# Shaping a minibinder against a bacterial cupin

The surface this binder covers is a stretch of β-strands and adjoining loops on a bacterial cupin type-2 domain-containing protein. Valines and isoleucines make up much of the strand surface, with polar and charged side chains among and around them. The binder has 63 residues and meets this surface with two helices and nearby loop residues.

Target sequence: MTETRQTAVPTIQIENDRVIVTEWKFPPGAETTWHTHEYDYVVVPQTSGKLLIESESGKNISDLTVGQSYTRPKGVKHNVINSNEYEFVFIEIELK

Starting binder sequence: RPPNQMSPEGQKFFDAVMLALQAYAEQGKYEAARRLLRVYSKQPGLPLFAKNDLESWRRRLSR

Structure prediction before any mutation:
Amino acid sequence: MTETRQTAVPTIQIENDRVIVTEWKFPPGAETTWHTHEYDYVVVPQTSGKLLIESESGKNISDLTVGQSYTRPKGVKHNVINSNEYEFVFIEIELK
Amino acid sequence: RPPNQMSPEGQKFFDAVMLALQAYAEQGKYEAARRLLRVYSKQPGLPLFAKNDLESWRRRLSR
């Protein structure tokens, strides 16, 4: 059986000399696909739920909660999957 | 922590959110700005200066 996930929908809302602000909308089961972050970034969850994170070290569940934003360094390489049964949305703010 | 300071991570987050809010407003993307502001306002442990800045933004965006 071939596993094929829908791709999450990024919408770049701001791109200037200081930041890139992208809204990520994940239909149920959708994934970002594997990518490497070029910049330090902040994640601001707009919904609460769990995301399945695939990285070089394996898989883990990330529990995201509205009002509990966090930062990640540049160089992170992962695939982010919405394992919830509803649309998951977060705002990503990349710091140039 | 002093009441008017943040941890290094908190400062990075606050700075990023302020830059995003300013950029949204400059481009007339007020609904996006209001959504970001609403969510960030739920961040626990914000110092007084940050709460004041958020209130100022809330008033600005409510028009």
């Amino acid at each position: 059986m071939t596993e094929t996930r829908q791709t999450a929908v990024p919408t770049i809302q701001i791109e200037n000399d200081r930041v890139i602000v992208t809204e990520w909308k994940f239909p149920p089961g959708a994934e970002t696909t594997w990518h490497t972050h070029e910049y330090d970034y902040v994640v601001v969850p707009q919904t609460s739920g769990k995301l399945l994170i695939e990285s070089e070290s394996g898989k883990n569940i990330s529990d995201l909660t509205v009002g509990q934003s966090y930062t990640r360094p540049k160089g992170v390489k992962h695939n982010v999957i919405n394992s919830n049964e509803y649309e998951f949305v977060f705002i990503e703010i990349e710091l140039k | 922590r002093p009441p008017n300071q943040m941890s290094p991570e908190g400062q990075k987050f606050f700075d990023a959110v302020m830059l995003a809010l300013q950029a949204y407003a400059e481009q007339g993307k007020y609904e996006a700005a209001r959504r970001l502001l609403r969510v960030y306002s739920k961040q626990p442990g914000l110092p007084l200066f940050a709460k004041n800045d958020l209130e100022s933004w809330r008033r600005r965006l409510s028009r």

All structures and outcomes here are computed, with nothing measured in a laboratory. Each round makes one mutation in the binder and compares the variant with the current lead, the best design up to that point.

## Round 1: p.Ala23Val

With p.Ala23Val, in the first helix of the starting design, predicted affinity falls sharply. Ala23 rests its methyl group against target Ile14, whereas the valine variant cannot be placed on the target with any confidence. Valine adds bulk close to the backbone and is less suited to a helix than alanine. A reasonable inference is that the helix lies too near the target here to admit a larger side chain.

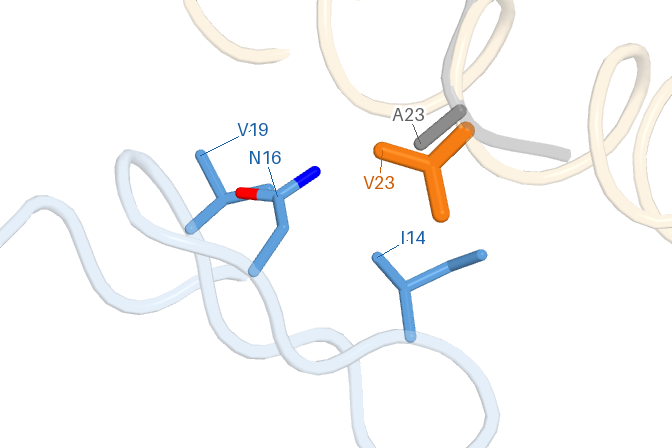
Mutation p.Ala23Val is overlaid on the earlier pose, with the old side chain in gray, the new one in orange, and target Ile14, Asn16 and Val19 in blue. In every panel, a dashed line is a polar contact in that particular model; the text goes by what most predictions agree on, which may be fewer bonds.

## Round 2: p.Tyr24Val

One residue along, p.Tyr24Val makes the design far less likely to bind, by the model. Tyr24 does two jobs: it forms a hydrogen bond with target Gln13, and it lies against target Gln13, Ile14 and Val21. The variant has no reliable bound structure to inspect. Valine is much shorter and has no polar group, so it probably can neither span these residues nor replace the hydrogen bond.

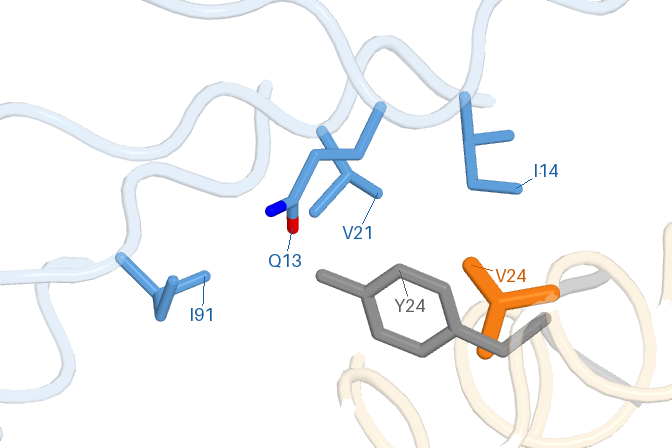
Mutation p.Tyr24Val is overlaid on the earlier pose beside target Gln13, Ile14, Val21 and Ile91.

## Round 3: p.Leu19Trp

Also in the first helix, p.Leu19Trp improves predicted binding, and the variant becomes the current lead. Both side chains touch target Arg18 and Val19. The broad indole ring may cover these partners more fully, since it suits both a nonpolar valine and the long side chain of arginine.

Other contacts shift as well. Binder Phe13 leaves target Ser69 and reaches target Thr71 and Leu95, while binder Tyr40 comes against that serine. Some of the benefit could lie in this adjustment.

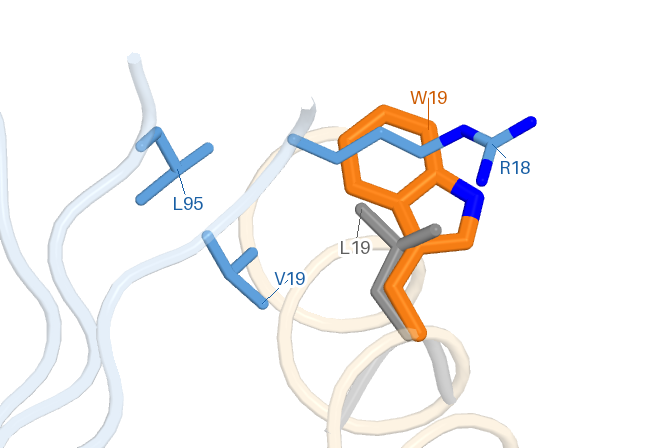
Mutation p.Leu19Trp is shown with target Arg18, Val19 and Leu95.

## Round 4: p.Ala16Phe

When p.Ala16Phe is added to the Trp19 design, predicted binding is greatly reduced. In the current lead, Ala16 points from the first helix toward target Leu95 and touches it. With phenylalanine there, the model finds no convincing way to dock the binder. An aromatic ring matches the nonpolar character of this patch, so the likely difficulty is its size, which could hold the whole helix away from the strands.

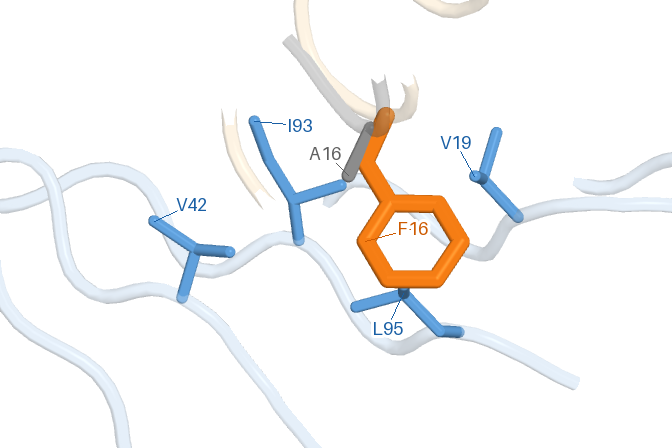
Mutation p.Ala16Phe is superimposed on the earlier pose among target Val19, Val42, Ile93 and Leu95.

## Round 5: p.Gln43Ile

In the loop after the second helix, p.Gln43Ile brings a large fall in predicted affinity. Gln43 sits against target Ser69 and hydrogen bonds to both its backbone and its side chain. Isoleucine only grazes target Gly67, Gln68 and Ser69. A hydrocarbon side chain cannot stand in for the glutamine amide, and the result suggests that these hydrogen bonds help to secure the binder to the target loop.

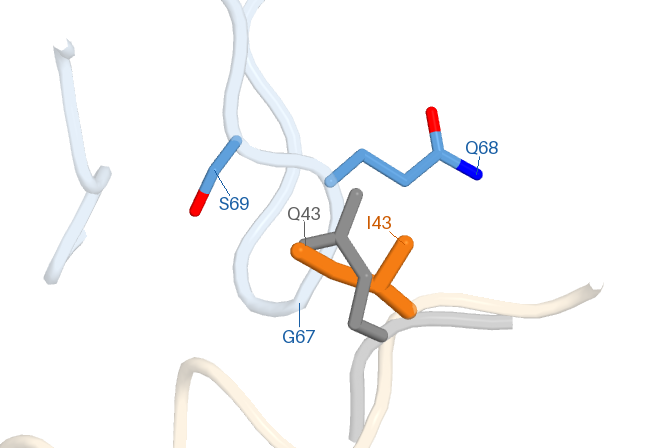
Mutation p.Gln43Ile appears alongside target Gly67, Gln68 and Ser69.

## Round 6: p.Ala23Leu

The mutation p.Ala23Leu leaves the binder much less likely to bind, according to the model. The contact between Ala23 and target Ile14 gives way to a complex too uncertain to interpret. Unlike valine, leucine is well suited to helices, yet it fares similarly. Crowding therefore explains the two results at this position better than helix preference does.

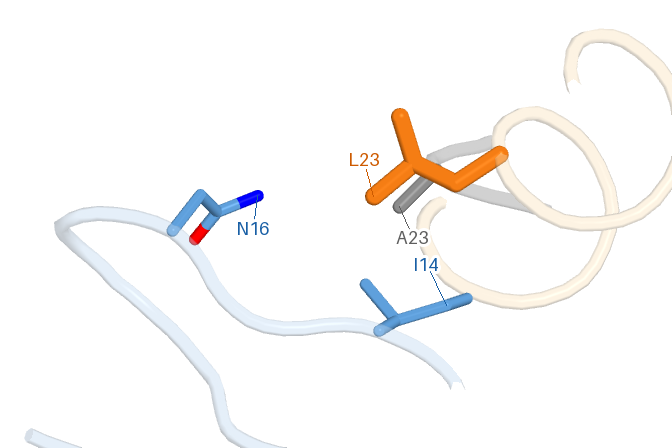
Mutation p.Ala23Leu is drawn with target Ile14 and Asn16.

## Round 7: p.Lys29Tyr

After p.Lys29Tyr, in the loop between the first two helices, predicted binding is essentially unchanged. Lys29 donates a hydrogen bond to the backbone of target Gln13, while tyrosine leans on the neighboring target Ile14. A polar contact seems to have been exchanged for a nonpolar one of similar worth. The current lead keeps its lysine.

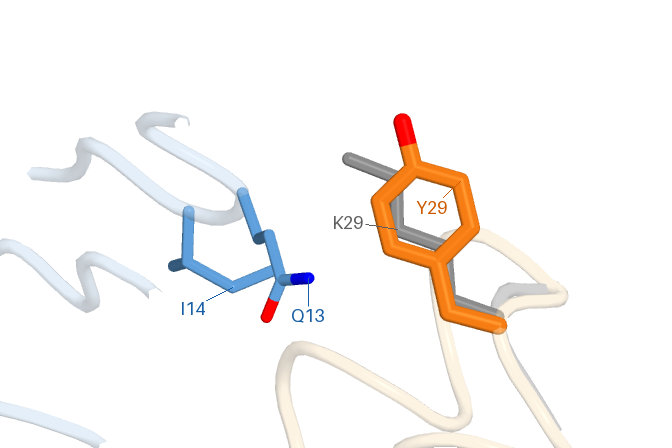
Mutation p.Lys29Tyr is shown next to target Gln13 and Ile14.

## Round 8: p.Tyr24Leu

Back in the first helix, p.Tyr24Leu causes predicted affinity to fall steeply. As with valine, no dependable pose replaces the one in which Tyr24 meets target Gln13, Ile14 and Val21. Leucine's extra length is evidently not enough. The position appears to need the flat ring, the hydroxyl group or both, and these two mutations cannot separate the possibilities because each removes both features.

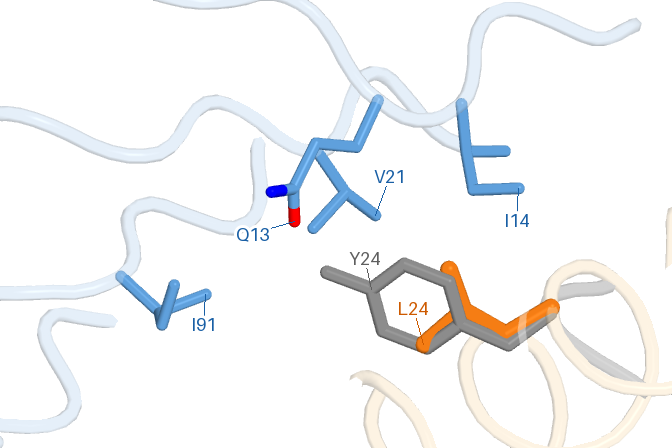
Mutation p.Tyr24Leu is overlaid on the earlier pose near target Gln13, Ile14, Val21 and Ile91.

## Round 9: p.Val39Arg

In the second helix, p.Val39Arg leaves predicted affinity about level and is not carried forward. Val39 makes nonpolar contacts with target Val44 and Val66. Arginine keeps the second of these, lies along target Gln46 and hydrogen bonds to its backbone. Meanwhile, binder Arg35 loses its salt bridge to target Glu23. The gains and losses may roughly cancel.

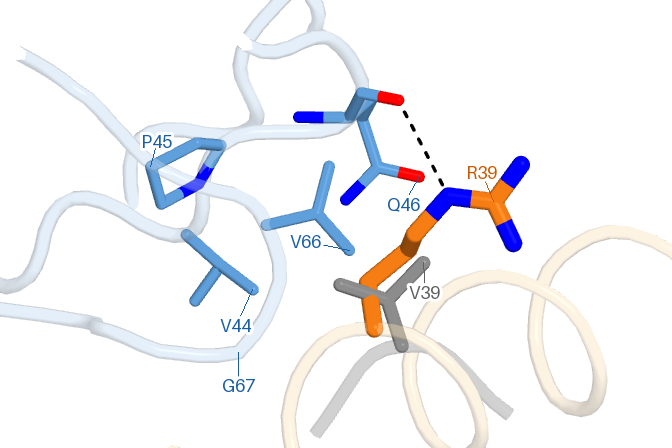
Mutation p.Val39Arg is seen with target Val44, Pro45, Gln46, Val66 and Gly67.

## Round 10: p.Lys42Leu

With p.Lys42Leu, at the end of the second helix, the model rates the design about as likely to bind as before. Lysine and leucine each rest against target Gly67. Glycine offers only backbone, which the hydrocarbon portion of either side chain can presumably cover, so the positive charge seems to matter little. Lys42 stays.

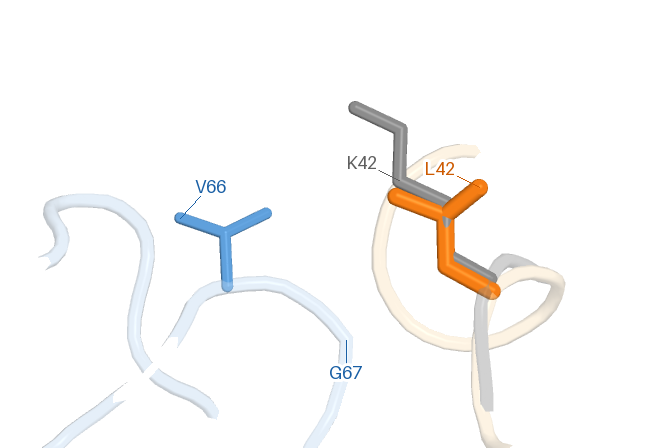
Mutation p.Lys42Leu appears beside target Val66 and Gly67.

## Round 11: p.Val39Thr

On introducing p.Val39Thr, predicted affinity rises, and the current lead now carries both Trp19 and Thr39. Threonine has nearly the shape of valine, with a hydroxyl in place of one methyl group. It stays against target Val66, gives up target Val44, and both touches and hydrogen bonds to target Gln46. Elsewhere, binder Phe13 gains a contact with target Tyr41, and binder Leu36 gains one with target Ile93.

Arginine also bonded to target Gln46, so a hydrogen bond alone is an incomplete explanation. Threonine's advantage may be that it supplies one compactly, leaving the salt bridge of binder Arg35 intact.

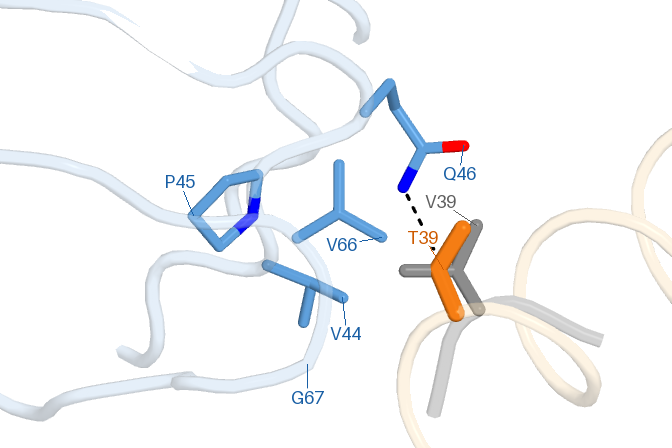
Mutation p.Val39Thr is drawn among target Val44, Pro45, Gln46, Val66 and Gly67.

## Round 12: p.Leu36Phe

One turn earlier in the second helix, p.Leu36Phe makes no appreciable difference to predicted binding. Leu36 contacts target Val44 and Ile93, and phenylalanine keeps both while adding target Ile91. However, binder Ala20 parts from target Ile93, binder Tyr24 from target Val21, and binder Arg35 from its salt bridge with target Glu23. The larger ring seems to gain contact at its neighbors' expense, and leucine is retained.

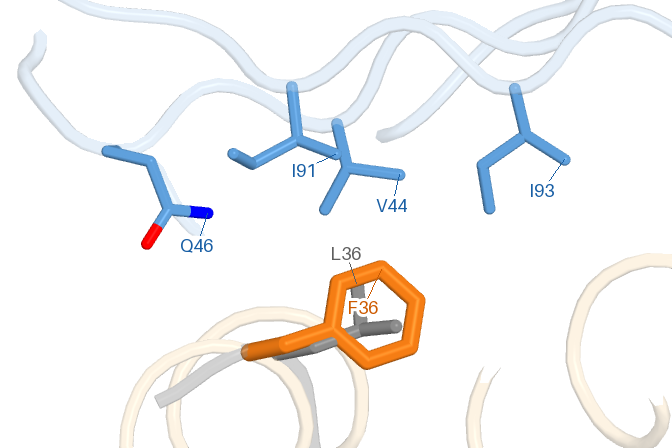
Mutation p.Leu36Phe is shown with target Val44, Gln46, Ile91 and Ile93.

## Round 13: p.Lys29Gln

Following p.Lys29Gln, predicted affinity holds roughly steady, and the current lead stays as it is. The glutamine amide hydrogen bonds to the backbone of target Gln13, as the lysine does. Binder Phe13 loses its contact with target Tyr41 at no evident cost. Taken with the tyrosine variant, this suggests a tolerant loop position that does not require a charge.

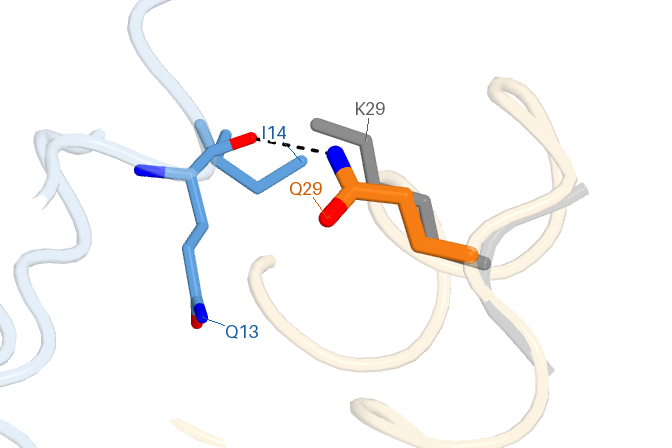
Mutation p.Lys29Gln is seen beside target Gln13 and Ile14.

## Round 14: p.Phe13Ile

In the first helix, p.Phe13Ile makes the design more likely to bind, by the model, and joins the current lead. Phe13 touches target Asp40, Tyr41, Val42, Thr71 and Leu95. Isoleucine retains target Val42 and Thr71 and trades the others for target Ser69 and Tyr70.

The effects spread along the interface. Binder Glu9 reaches target Thr71, and binder Ala16 moves from target Leu95 to target Val42 and Ile93. In the second helix, Leu36 loses target Ile93 and Tyr40 draws back from target Ser69. The smaller side chain may let the first helix settle more snugly on the strands, although no single contact can be credited.

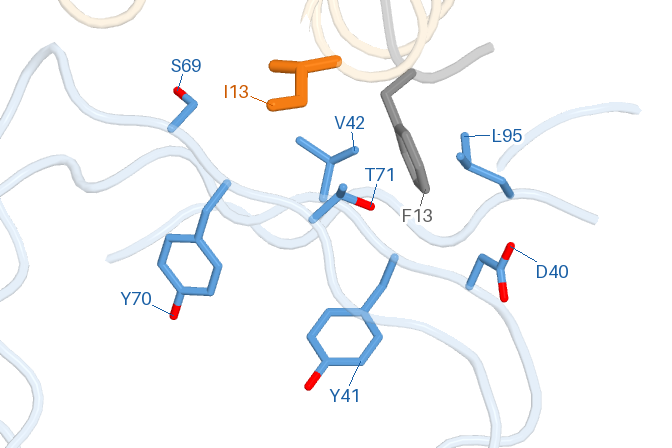
Mutation p.Phe13Ile is shown with target Asp40, Tyr41, Val42, Ser69, Tyr70, Thr71 and Leu95.

## Round 15: p.Tyr40Asn

With p.Tyr40Asn, in the second helix, predicted binding is reduced. Tyr40 only brushes target Val44 and Ser69, whereas asparagine hydrogen bonds to that serine. Binder Lys12 also gains a contact with target Thr71, and the backbones of binder Thr39 and target Gly67 form a hydrogen bond.

Against these gains, binder Gln43 loses its bond to the backbone of target Ser69, and binder Leu36 loses contact with target Ile91. The tyrosine ring may thus act indirectly, supporting neighbors whose contacts are worth more than the new ones.

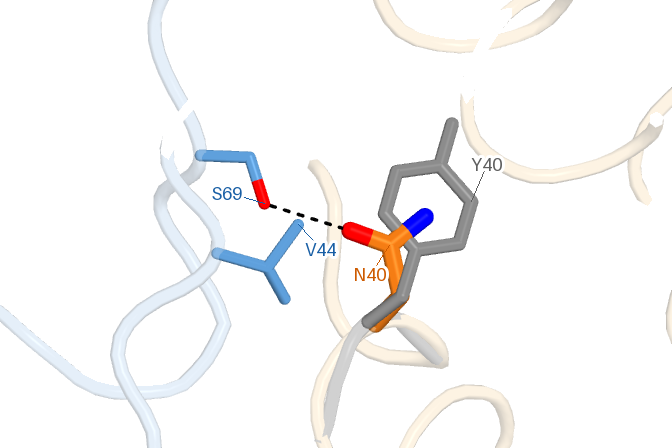
Mutation p.Tyr40Asn appears with target Val44 and Ser69.

## Round 16: p.Tyr40Phe

At the same position, p.Tyr40Phe leaves predicted binding much the same, so tyrosine is kept. Phenylalanine sits against target Ser69, which tyrosine touches only lightly. The hydroxyl appears dispensable, and comparison with asparagine points to the bulky ring as the useful feature.

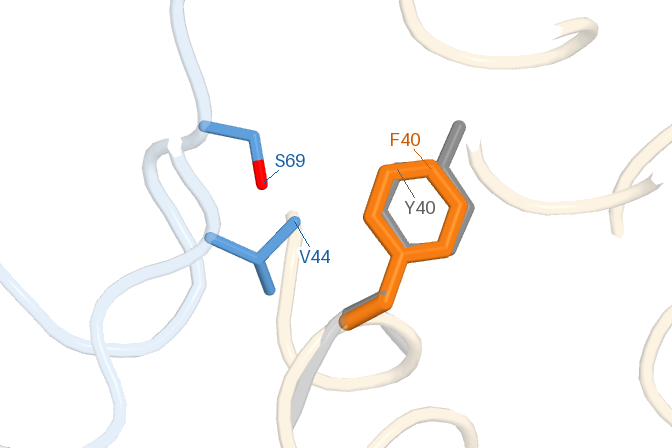
Mutation p.Tyr40Phe is drawn next to target Val44 and Ser69.

## The resulting design

The best design in the series is the one from round 14, combining p.Phe13Ile, p.Leu19Trp and p.Val39Thr. Its predicted binding is greatly improved over the start, and its interface is modelled with confidence.

Final binder sequence: RPPNQMSPEGQKIFDAVMWALQAYAEQGKYEAARRLLRTYSKQPGLPLFAKNDLESWRRRLSR

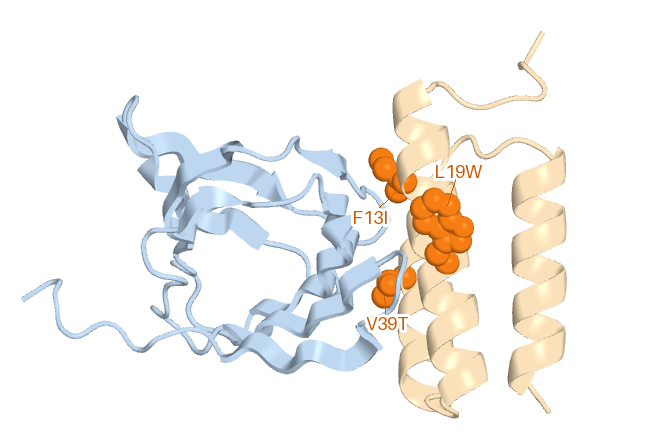
The whole final complex is shown with the target in pale blue, the binder in pale orange, and the side chains that differ from the start as orange spheres.

## What this target wants from a binder

The predictions favor a first helix that lies close against the target's nonpolar strands. Alanine suits binder positions 16 and 23, the former facing target Val42 and Ile93 and the latter target Ile14. Isoleucine is preferred to phenylalanine at position 13. Large rings belong at position 19, where tryptophan covers target Arg18, Val19 and Leu95, and at position 24, where tyrosine lies on target Ile14 and bonds to target Gln13.

Along the second helix and the loop beyond it, the predictions favor specific polar partners: binder Thr39 for target Gln46, and binder Gln43 for the backbone of target Ser69. Leucine or phenylalanine serves at binder position 36, and an aromatic ring at position 40. Positions 29 and 42 tolerate the substitutions tried.

The changes to avoid, by the model, are enlarging binder Ala16 or Ala23, replacing Tyr24 or Gln43 with an aliphatic residue, and exchanging the ring at position 40 for a small polar group. A new contact should always be weighed against the existing ones it displaces.